Student: What surface does this nanobody cover on the archaeal sulfur reduction protein DsrE?

The target sequence is: MKVVIVVLDPPSSDRARKIMGLLEELAGLGTEVSVYFLGDGVYWGIKGCLDRFANSRAEFFVEEGDLEARGIQREILSERVNIVSEIVERLVYEIMERAERVISV

The starting nanobody is: QVQLQESGGGLVQPGGSLRLSCAASGSIDSLDFVGWYRQAPGKQRELVAAILDGGVTLYADSVKGRFTISRDNAKNTVYLQMNSLKPEDTAVYYCTAKLRPTGRKYWGQGTQVTVSS

The two are predicted to dock like this:
């Protein structure tokens, strides 16, 4: 089973924090989890925010353009984050072809 | 079974506007995911825009700021408002949807959009 999560809310969002906690639990049970941080969601990629996933197989994606727009330098990003181009096309492909569930926050 | 019917295509001058509609028919009450793709002659089909069940809208870079996707849940209809049209937008536009609970995918037959003087 594959779950795709779209996160638009930053780490200050209570709703986003609750969803991220659920994702940690799902990944711990062996669910394939991919998280797409869009817009302000890219702040989750800053070092520290994803430490709870250090031993997880969950994958995390941000777009370079969203980072540049917010002045976020690669040096402060978690190594767990994959910087990709055309993130929307990648996300929609996964939704259409691979994901069994899609959650957005 | 769900069928998707696109409408609203046509011929328009550069800088003009069109509104595409994608109406779902059949036994389903709501759409889970709706996307618009387009295919120009000699090119592969490419994503234009999508709207998720939670209302999140997604756009290809080539159309950001010019196109707006929206949904009328009561009518099971999704709209693509296309403003500031360019000749590069000329294509057949296809609606697609992924429905719960089955996760089945559906495609419309397409509507032609032509942007030309």
């Amino acid at each position: 089973m594959k779950v795709v999560i779209v996160v638009l809310d930053p780490p200050s969002s209570d709703r986003a924090r609750k969803i991220m906690g659920l994702l940690e639990e799902l990944a711990g049970l062996g669910t394939e989890v991919s998280v797409y941080f869009l817009g302000d969601g890219v702040y989750w990629g800053i070092k520290g925010c994803l430490d709870r996933f250090a031993n997880s197989r969950a994958e995390f994606f941000v777009e370079e353009g969203d980072l540049e727009a917010r002045g976020i330098q690669r040096e402060i990003l978690s190594e767990r984050v994959n910087i990709v181009s055309e993130i929307v096309e990648r996300l929609v492909y996964e939704i259409m072809e691979r994901a069994e569930r899609v959650i957005s926050v | 079974q769900v069928q998707l019917q696109e409408s609203g295509g046509g011929l328009v001058q550069p800088g003009g506007s069109l509104r595409l509609s994608c109406a779902a028919s059949g036994s389903i009450d709501s759409l889970d995911f709706v996307g618009w793709y387009r295919q120009a002659p000699g090119k592969q089909r490419e994503l234009v825009a999508a709207i998720l069940d939670g209302g999140v809208t997604l756009y290809a870079d080539s159309v950001k700021g010019r196109f707006t996707i929206s949904r009328d849940n009561a009518k099971n209809t999704v709209y693509l408002q296309m403003n500031s049209l360019k000749p590069e937008d000329t294509a057949v536009y296809y609606c697609t949807a992924k429905l719960r609970p089955t996760g089945r995918k559906y495609w419309g037959q397409g509507t032609q959009v032509t942007v030309s003087s």

Tutor: It covers a mostly hydrophobic helical surface, formed by the target's V88, L91, V92, I95 and M96, with acidic E89 and E97 alongside. Nearby is a strand carrying V102, I103 and S104. Every structure and binding outcome here is a computational prediction, not a measurement. Numbering runs sequentially along each chain, without an antibody scheme.

Student: What happens with G54A and L58P in the binder's CDR2?

Tutor: G54 grazes target S104, and L58 rests against target V88 and L91. The variant ranks far worse, with no reliable pose. Proline may distort the backbone, though losing glycine's flexibility could also matter. The start remains the reference, the best design so far, on which each variant is built.

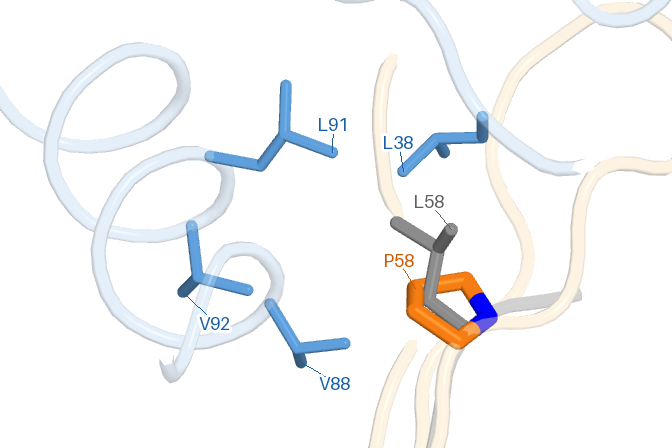
L58P near target V88 and L91, with the old side chain gray, the new one orange and target residues blue. Throughout, dashed lines are the polar contacts of just the one model drawn; a bond that most other predictions lack is treated as absent in the text.

Student: And L58I with T96I?

Tutor: L58 touches target V88 and L91, while binder T96, in CDR3, touches target M96. This is a predicted loss. I96 keeps its contact, but I58 retains only L91, and framework L47 also loses target V88. Branching nearer the backbone may fit position 58 less well.

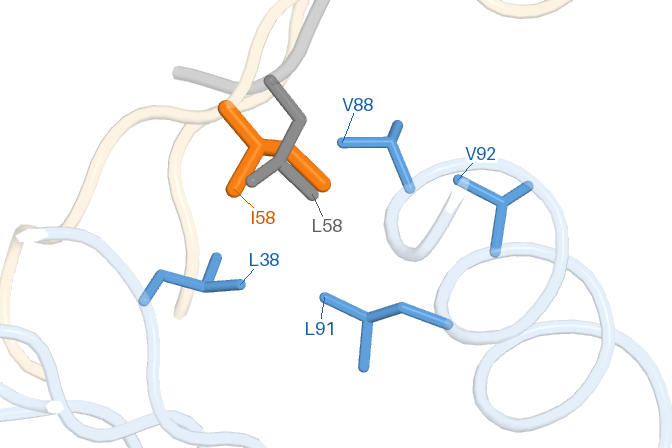
L58I beside target V88, L91 and V92.

Student: What about L52M and Y59F?

Tutor: L52 lies against target I95, and Y59 skims V88. The pair is predicted to weaken binding. M52 keeps I95 and adds target V6, while F59 still skims V88, so the contacts don't explain the loss.

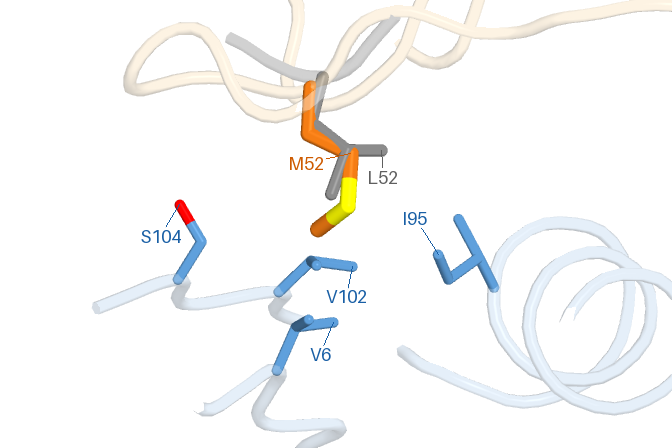
L52M near target V6 and I95.

Student: How do L58F, Y59R, T96I and K105L fare?

Tutor: The first three sit at target V88, L91 and M96. K105 contacts M96, hydrogen-bonds to its backbone and forms a salt bridge with target E97. The predicted loss is large, and no dependable pose emerges. Leucine cannot make lysine's polar interactions, which is one possible cause among several.

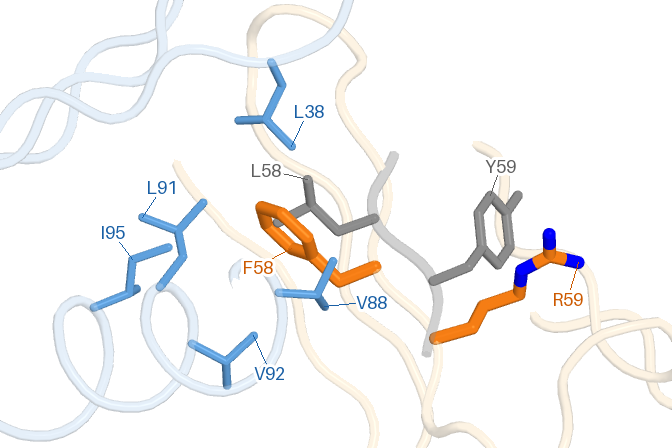
L58F and Y59R near target V88, L91 and V92.

Student: What of D32L, D53Y, G54D and R104A?

Tutor: Of these binder residues, only G54 reaches the target, lightly, at S104. The variant ranks better and becomes the reference. L32 now meets target V102, Y53 brushes V102 through S104, and D54 hydrogen-bonds to S104, while A104 makes no lasting contact. Extending the interface onto the strand probably helps, though no single edit can take the credit.

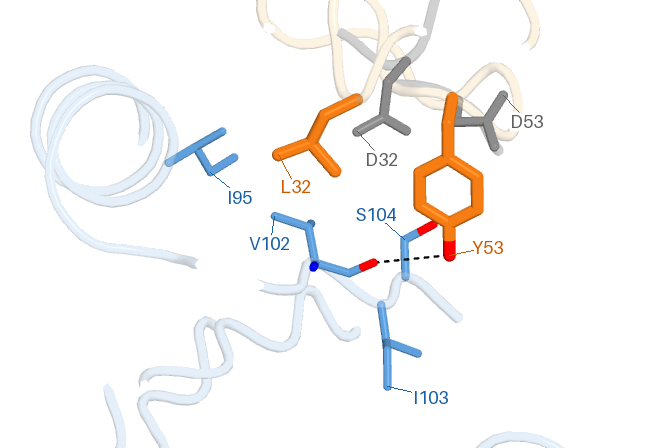
D32L and D53Y beside target V102, I103 and S104.

Student: And T96R with T102S?

Tutor: Binder T96 now only grazes target M96, and binder T102 has no stable partner. The pair is predicted to strengthen binding, and both edits carry forward. R96 lies against M96 and forms a salt bridge with E97, while S102 stays unengaged. Arginine plausibly suits this spot because its long stem meets methionine and its charged tip reaches glutamate.

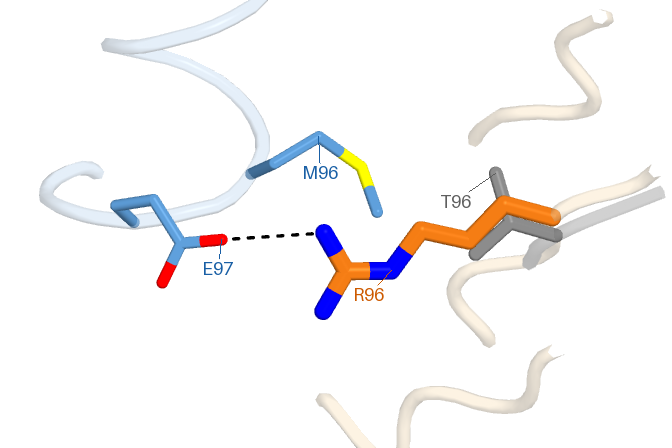
T96R beside target M96 and E97.

Student: What comes of L32D, F33I, L52Y and Y59R?

Tutor: L32 touches target V102, F33 spans V92, I95 and M96, L52 meets I95, and Y59 skims V88. The variant underperforms badly in silico. D32 loses V102 and I33 loses V92, although Y52 keeps I95. Reduced hydrophobic coverage may contribute, but the edits' effects cannot be separated.

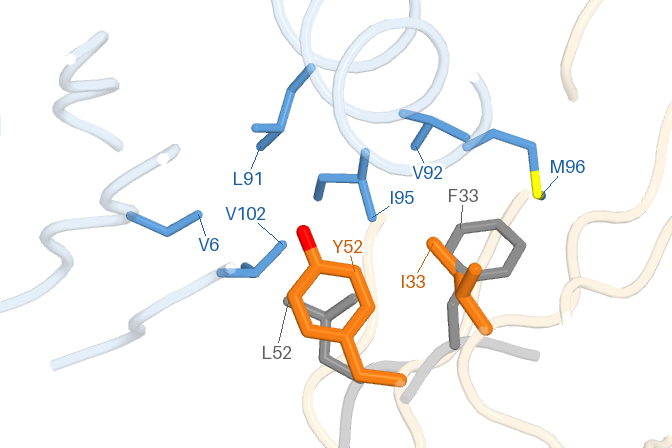
F33I and L52Y near target V92, I95 and M96.

Student: How about L52E, D54E, Y59H and R96S?

Tutor: In that order, the old residues meet target I95, bond to S104, graze V88 and pair with E97. This ranks far worse, without a trustworthy pose. Placing a charge beside hydrophobic I95 is probably costly, and serine cannot form the salt bridge.

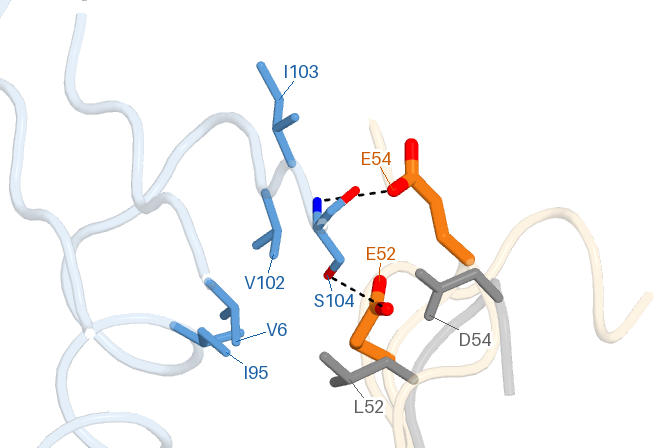
L52E and D54E near target I95, V102 and S104.

Student: And V56A with Y59F?

Tutor: V56 sits against L8 in a target loop, and Y59 skims V88. The result is a large predicted loss. A56 hardly reaches L8, and binder Y53 loses a hydrogen bond to the target's S104 backbone. Alanine may be too small, although Y59F has now appeared in two losing pairs.

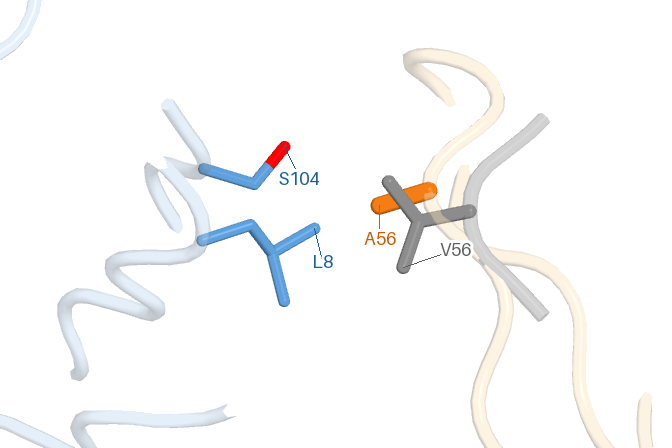
V56A beside target L8 and S104.

Student: What do F33R and K98T do?

Tutor: F33 covers target V92, I95 and M96. K98 touches M96 and hydrogen-bonds to the target backbone at I95 and A99. Predicted binding is about unchanged, so the reference stays. T98 only grazes M96, but R33 now makes those backbone bonds and contacts I95, M96 and V102. Arginine seems to take over lysine's job from another loop.

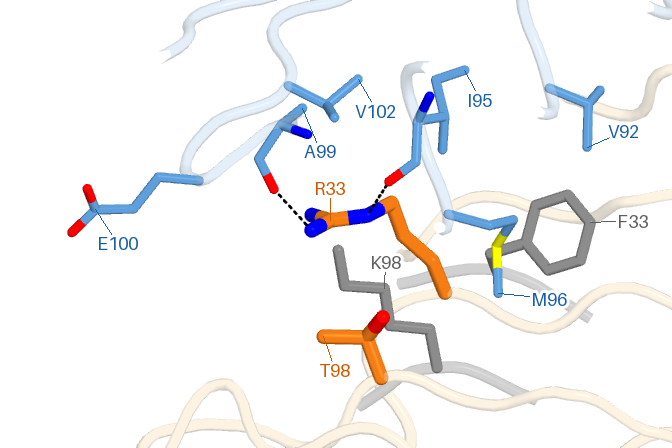
F33R and K98T near target I95, M96, A99 and V102.

Student: What about F33L, A50R, Y59W and K98Y?

Tutor: F33 and K98 hold those same contacts, Y59 skims target V88, and A50 has no steady partner. The variant is predicted to bind far worse, and its placement is uncertain. K98's backbone bonds may go unreplaced here, and the bulkier residues may crowd the helix.

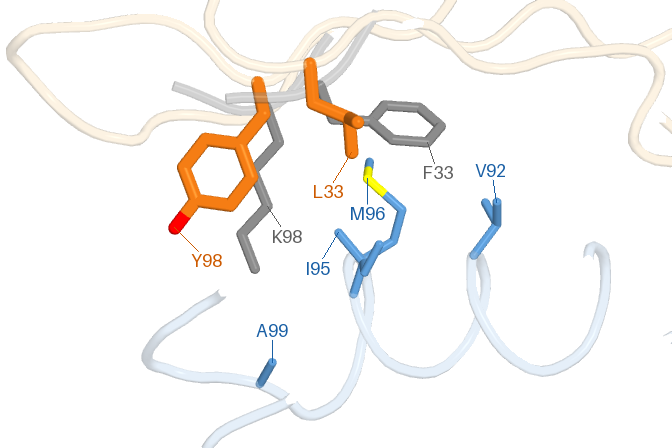
K98Y and F33L, laid onto the earlier design's pose, near target V92, I95, M96 and A99.

Student: And F33I with T57L?

Tutor: F33 lies across target V92, I95 and M96, whereas T57 makes no lasting contact. This outperforms the reference in silico and replaces it. I33 keeps the same partners, L57 stays unengaged, and some contacts elsewhere disappear, so the contacts leave the gain unexplained. F33I also belongs to an earlier losing variant, which shows why a group's outcome cannot be assigned to each member.

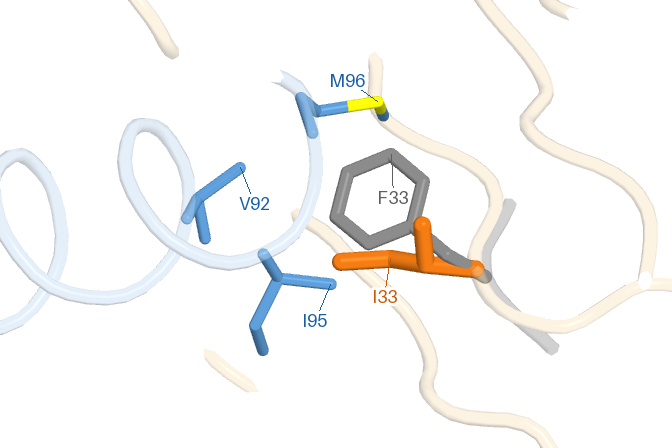
F33I against target V92, I95 and M96.

Student: How do L32Y, G35I, D54N and L58M compare?

Tutor: L32 touches target I95 and V102, G35 grazes M96, D54 bonds to S104, and L58 meets V88 and L91. The variant ranks far worse. I35 and M58 both reach target V92, but Y32 loses I95, binder I33 loses V92 and M96, and K98 loses its bond to A99. The added bulk may displace existing contacts.

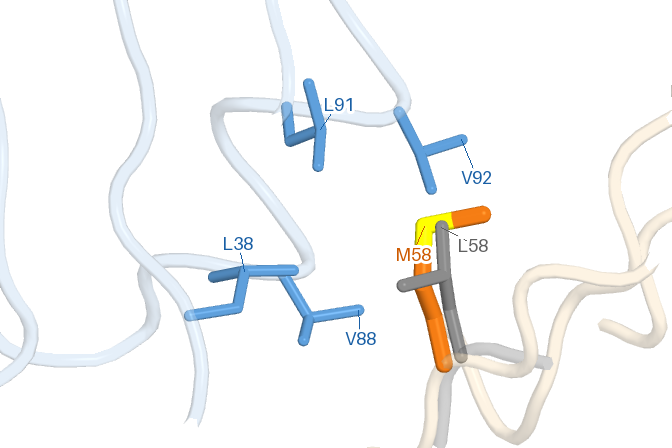
L58M beside target V88, L91 and V92.

Student: What happens with D29S, V34T, R96T and A104R?

Tutor: Only R96 steadily engages the target, at M96 and E97. The ranking is about level, and the reference stays. T96 keeps M96 without the salt bridge, while binder Y53 gains contact with target S104, including a backbone hydrogen bond. Either that compensates or the bridge matters little here.

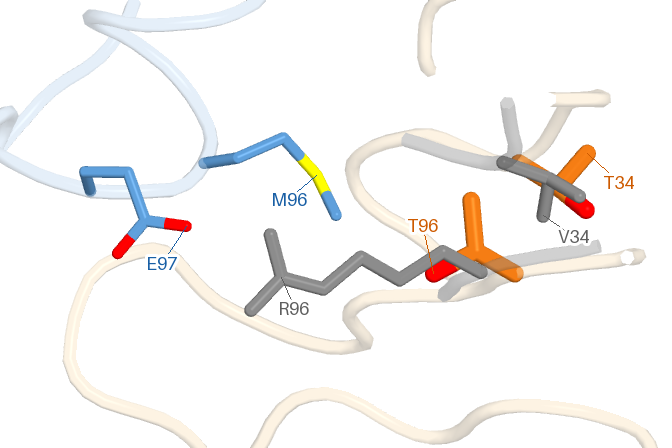
R96T and V34T near target M96 and E97.

Student: And I33T, G35A, D54E and Y59D?

Tutor: I33 covers target V92, I95 and M96, G35 grazes M96, D54 bonds to S104, and Y59 skims V88. These edits are predicted to weaken binding greatly. E54 keeps the bond, but T33 loses V92 and binder L32 loses V102. Threonine may cover the helix too thinly, and D59 may be unwelcome near an already acidic surface.

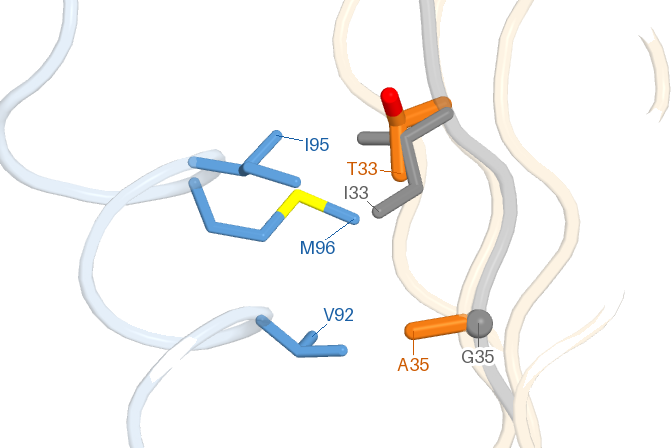
I33T and G35A beside target V92, I95 and M96.

Student: What of L32I with D54Q?

Tutor: L32 contacts target I95 and V102, and D54 bonds to S104. There is essentially no predicted change, so neither edit is kept. I32 disengages, while Q54 rests on S104 and hydrogen-bonds to the V102 backbone. The two effects may offset each other.

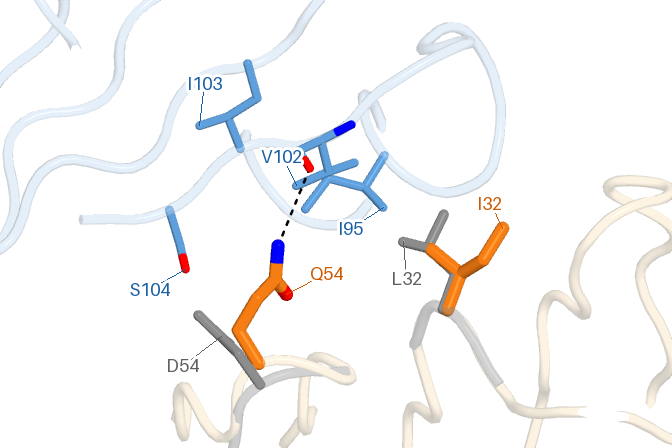
D54Q and L32I near target I95, V102 and S104.

Student: How about L32Y with Y59H?

Tutor: L32 again starts on target I95 and V102, with Y59 skimming V88. The variant underperforms in silico. Y32 keeps only V102, and H59 still skims V88. The ring may fit between helix and strand less well than leucine, though Y59H could share the blame.

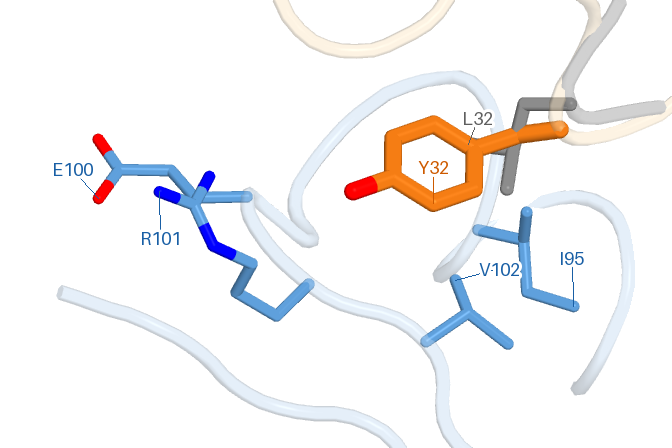
L32Y near target I95 and V102.

Student: And L58F with R96H?

Tutor: L58 meets target V88 and L91, while R96 engages M96 and E97. This is predicted to bind worse. F58 adds target L38 and V92, but H96 lacks the salt bridge and binder K105 loses its bond to the M96 backbone. Since the R96T variant tolerates similar losses, the larger ring at 58 may be a poor fit despite its extra contacts.

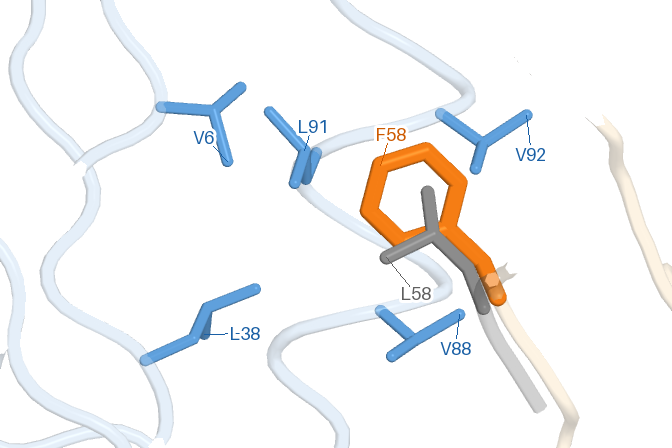
L58F among target L38, V88, L91 and V92.

Student: Which design ranks best overall?

Tutor: The one carrying D32L, F33I, D53Y, G54D, T57L, T96R, T102S and R104A. It ranks far better than the start, with a confidently predicted interface.

Its sequence is: QVQLQESGGGLVQPGGSLRLSCAASGSIDSLLIVGWYRQAPGKQRELVAAILYDGVLLYADSVKGRFTISRDNAKNTVYLQMNSLKPEDTAVYYCRAKLRPSGAKYWGQGTQVTVSS

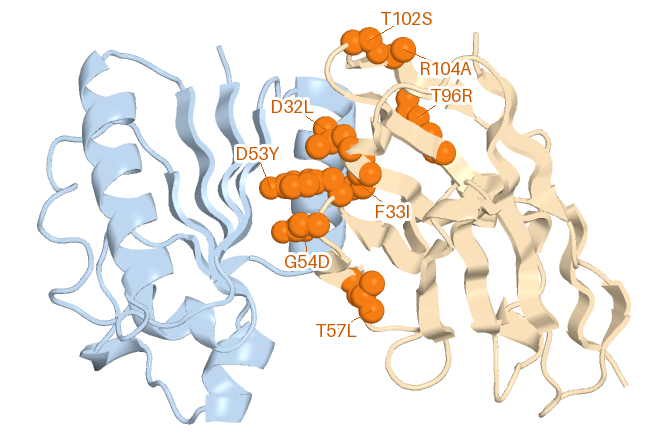
The whole final complex, with the target pale blue, the binder pale orange and side chains that differ from the start as orange spheres.

Student: So what does this target want from a binder?

Tutor: The predictions favor medium-sized hydrophobic side chains over the helix: binder I33 on target V92, I95 and M96, L47 on V88 and V92, and L58 on V88 and L91, with V56 covering the loop's L8. They also favor reaching the strand, with binder L32 and Y53 on V102 and a hydrogen-bonding residue at 54 beside S104.

At the helix end, they favor long, positively charged side chains. Binder K98 bonds to the target backbone, and K105 and R96 pair with E97, although R96 appears replaceable.

They argue against extra bulk at binder positions 35 and 58, proline at 58, an acid at 52 and shrinking V56. Every variant replacing L52, L58 or Y59 ranks worse, even though Y59 scarcely meets the target. Those edits always come with others, so keeping these residues is a cautious inference.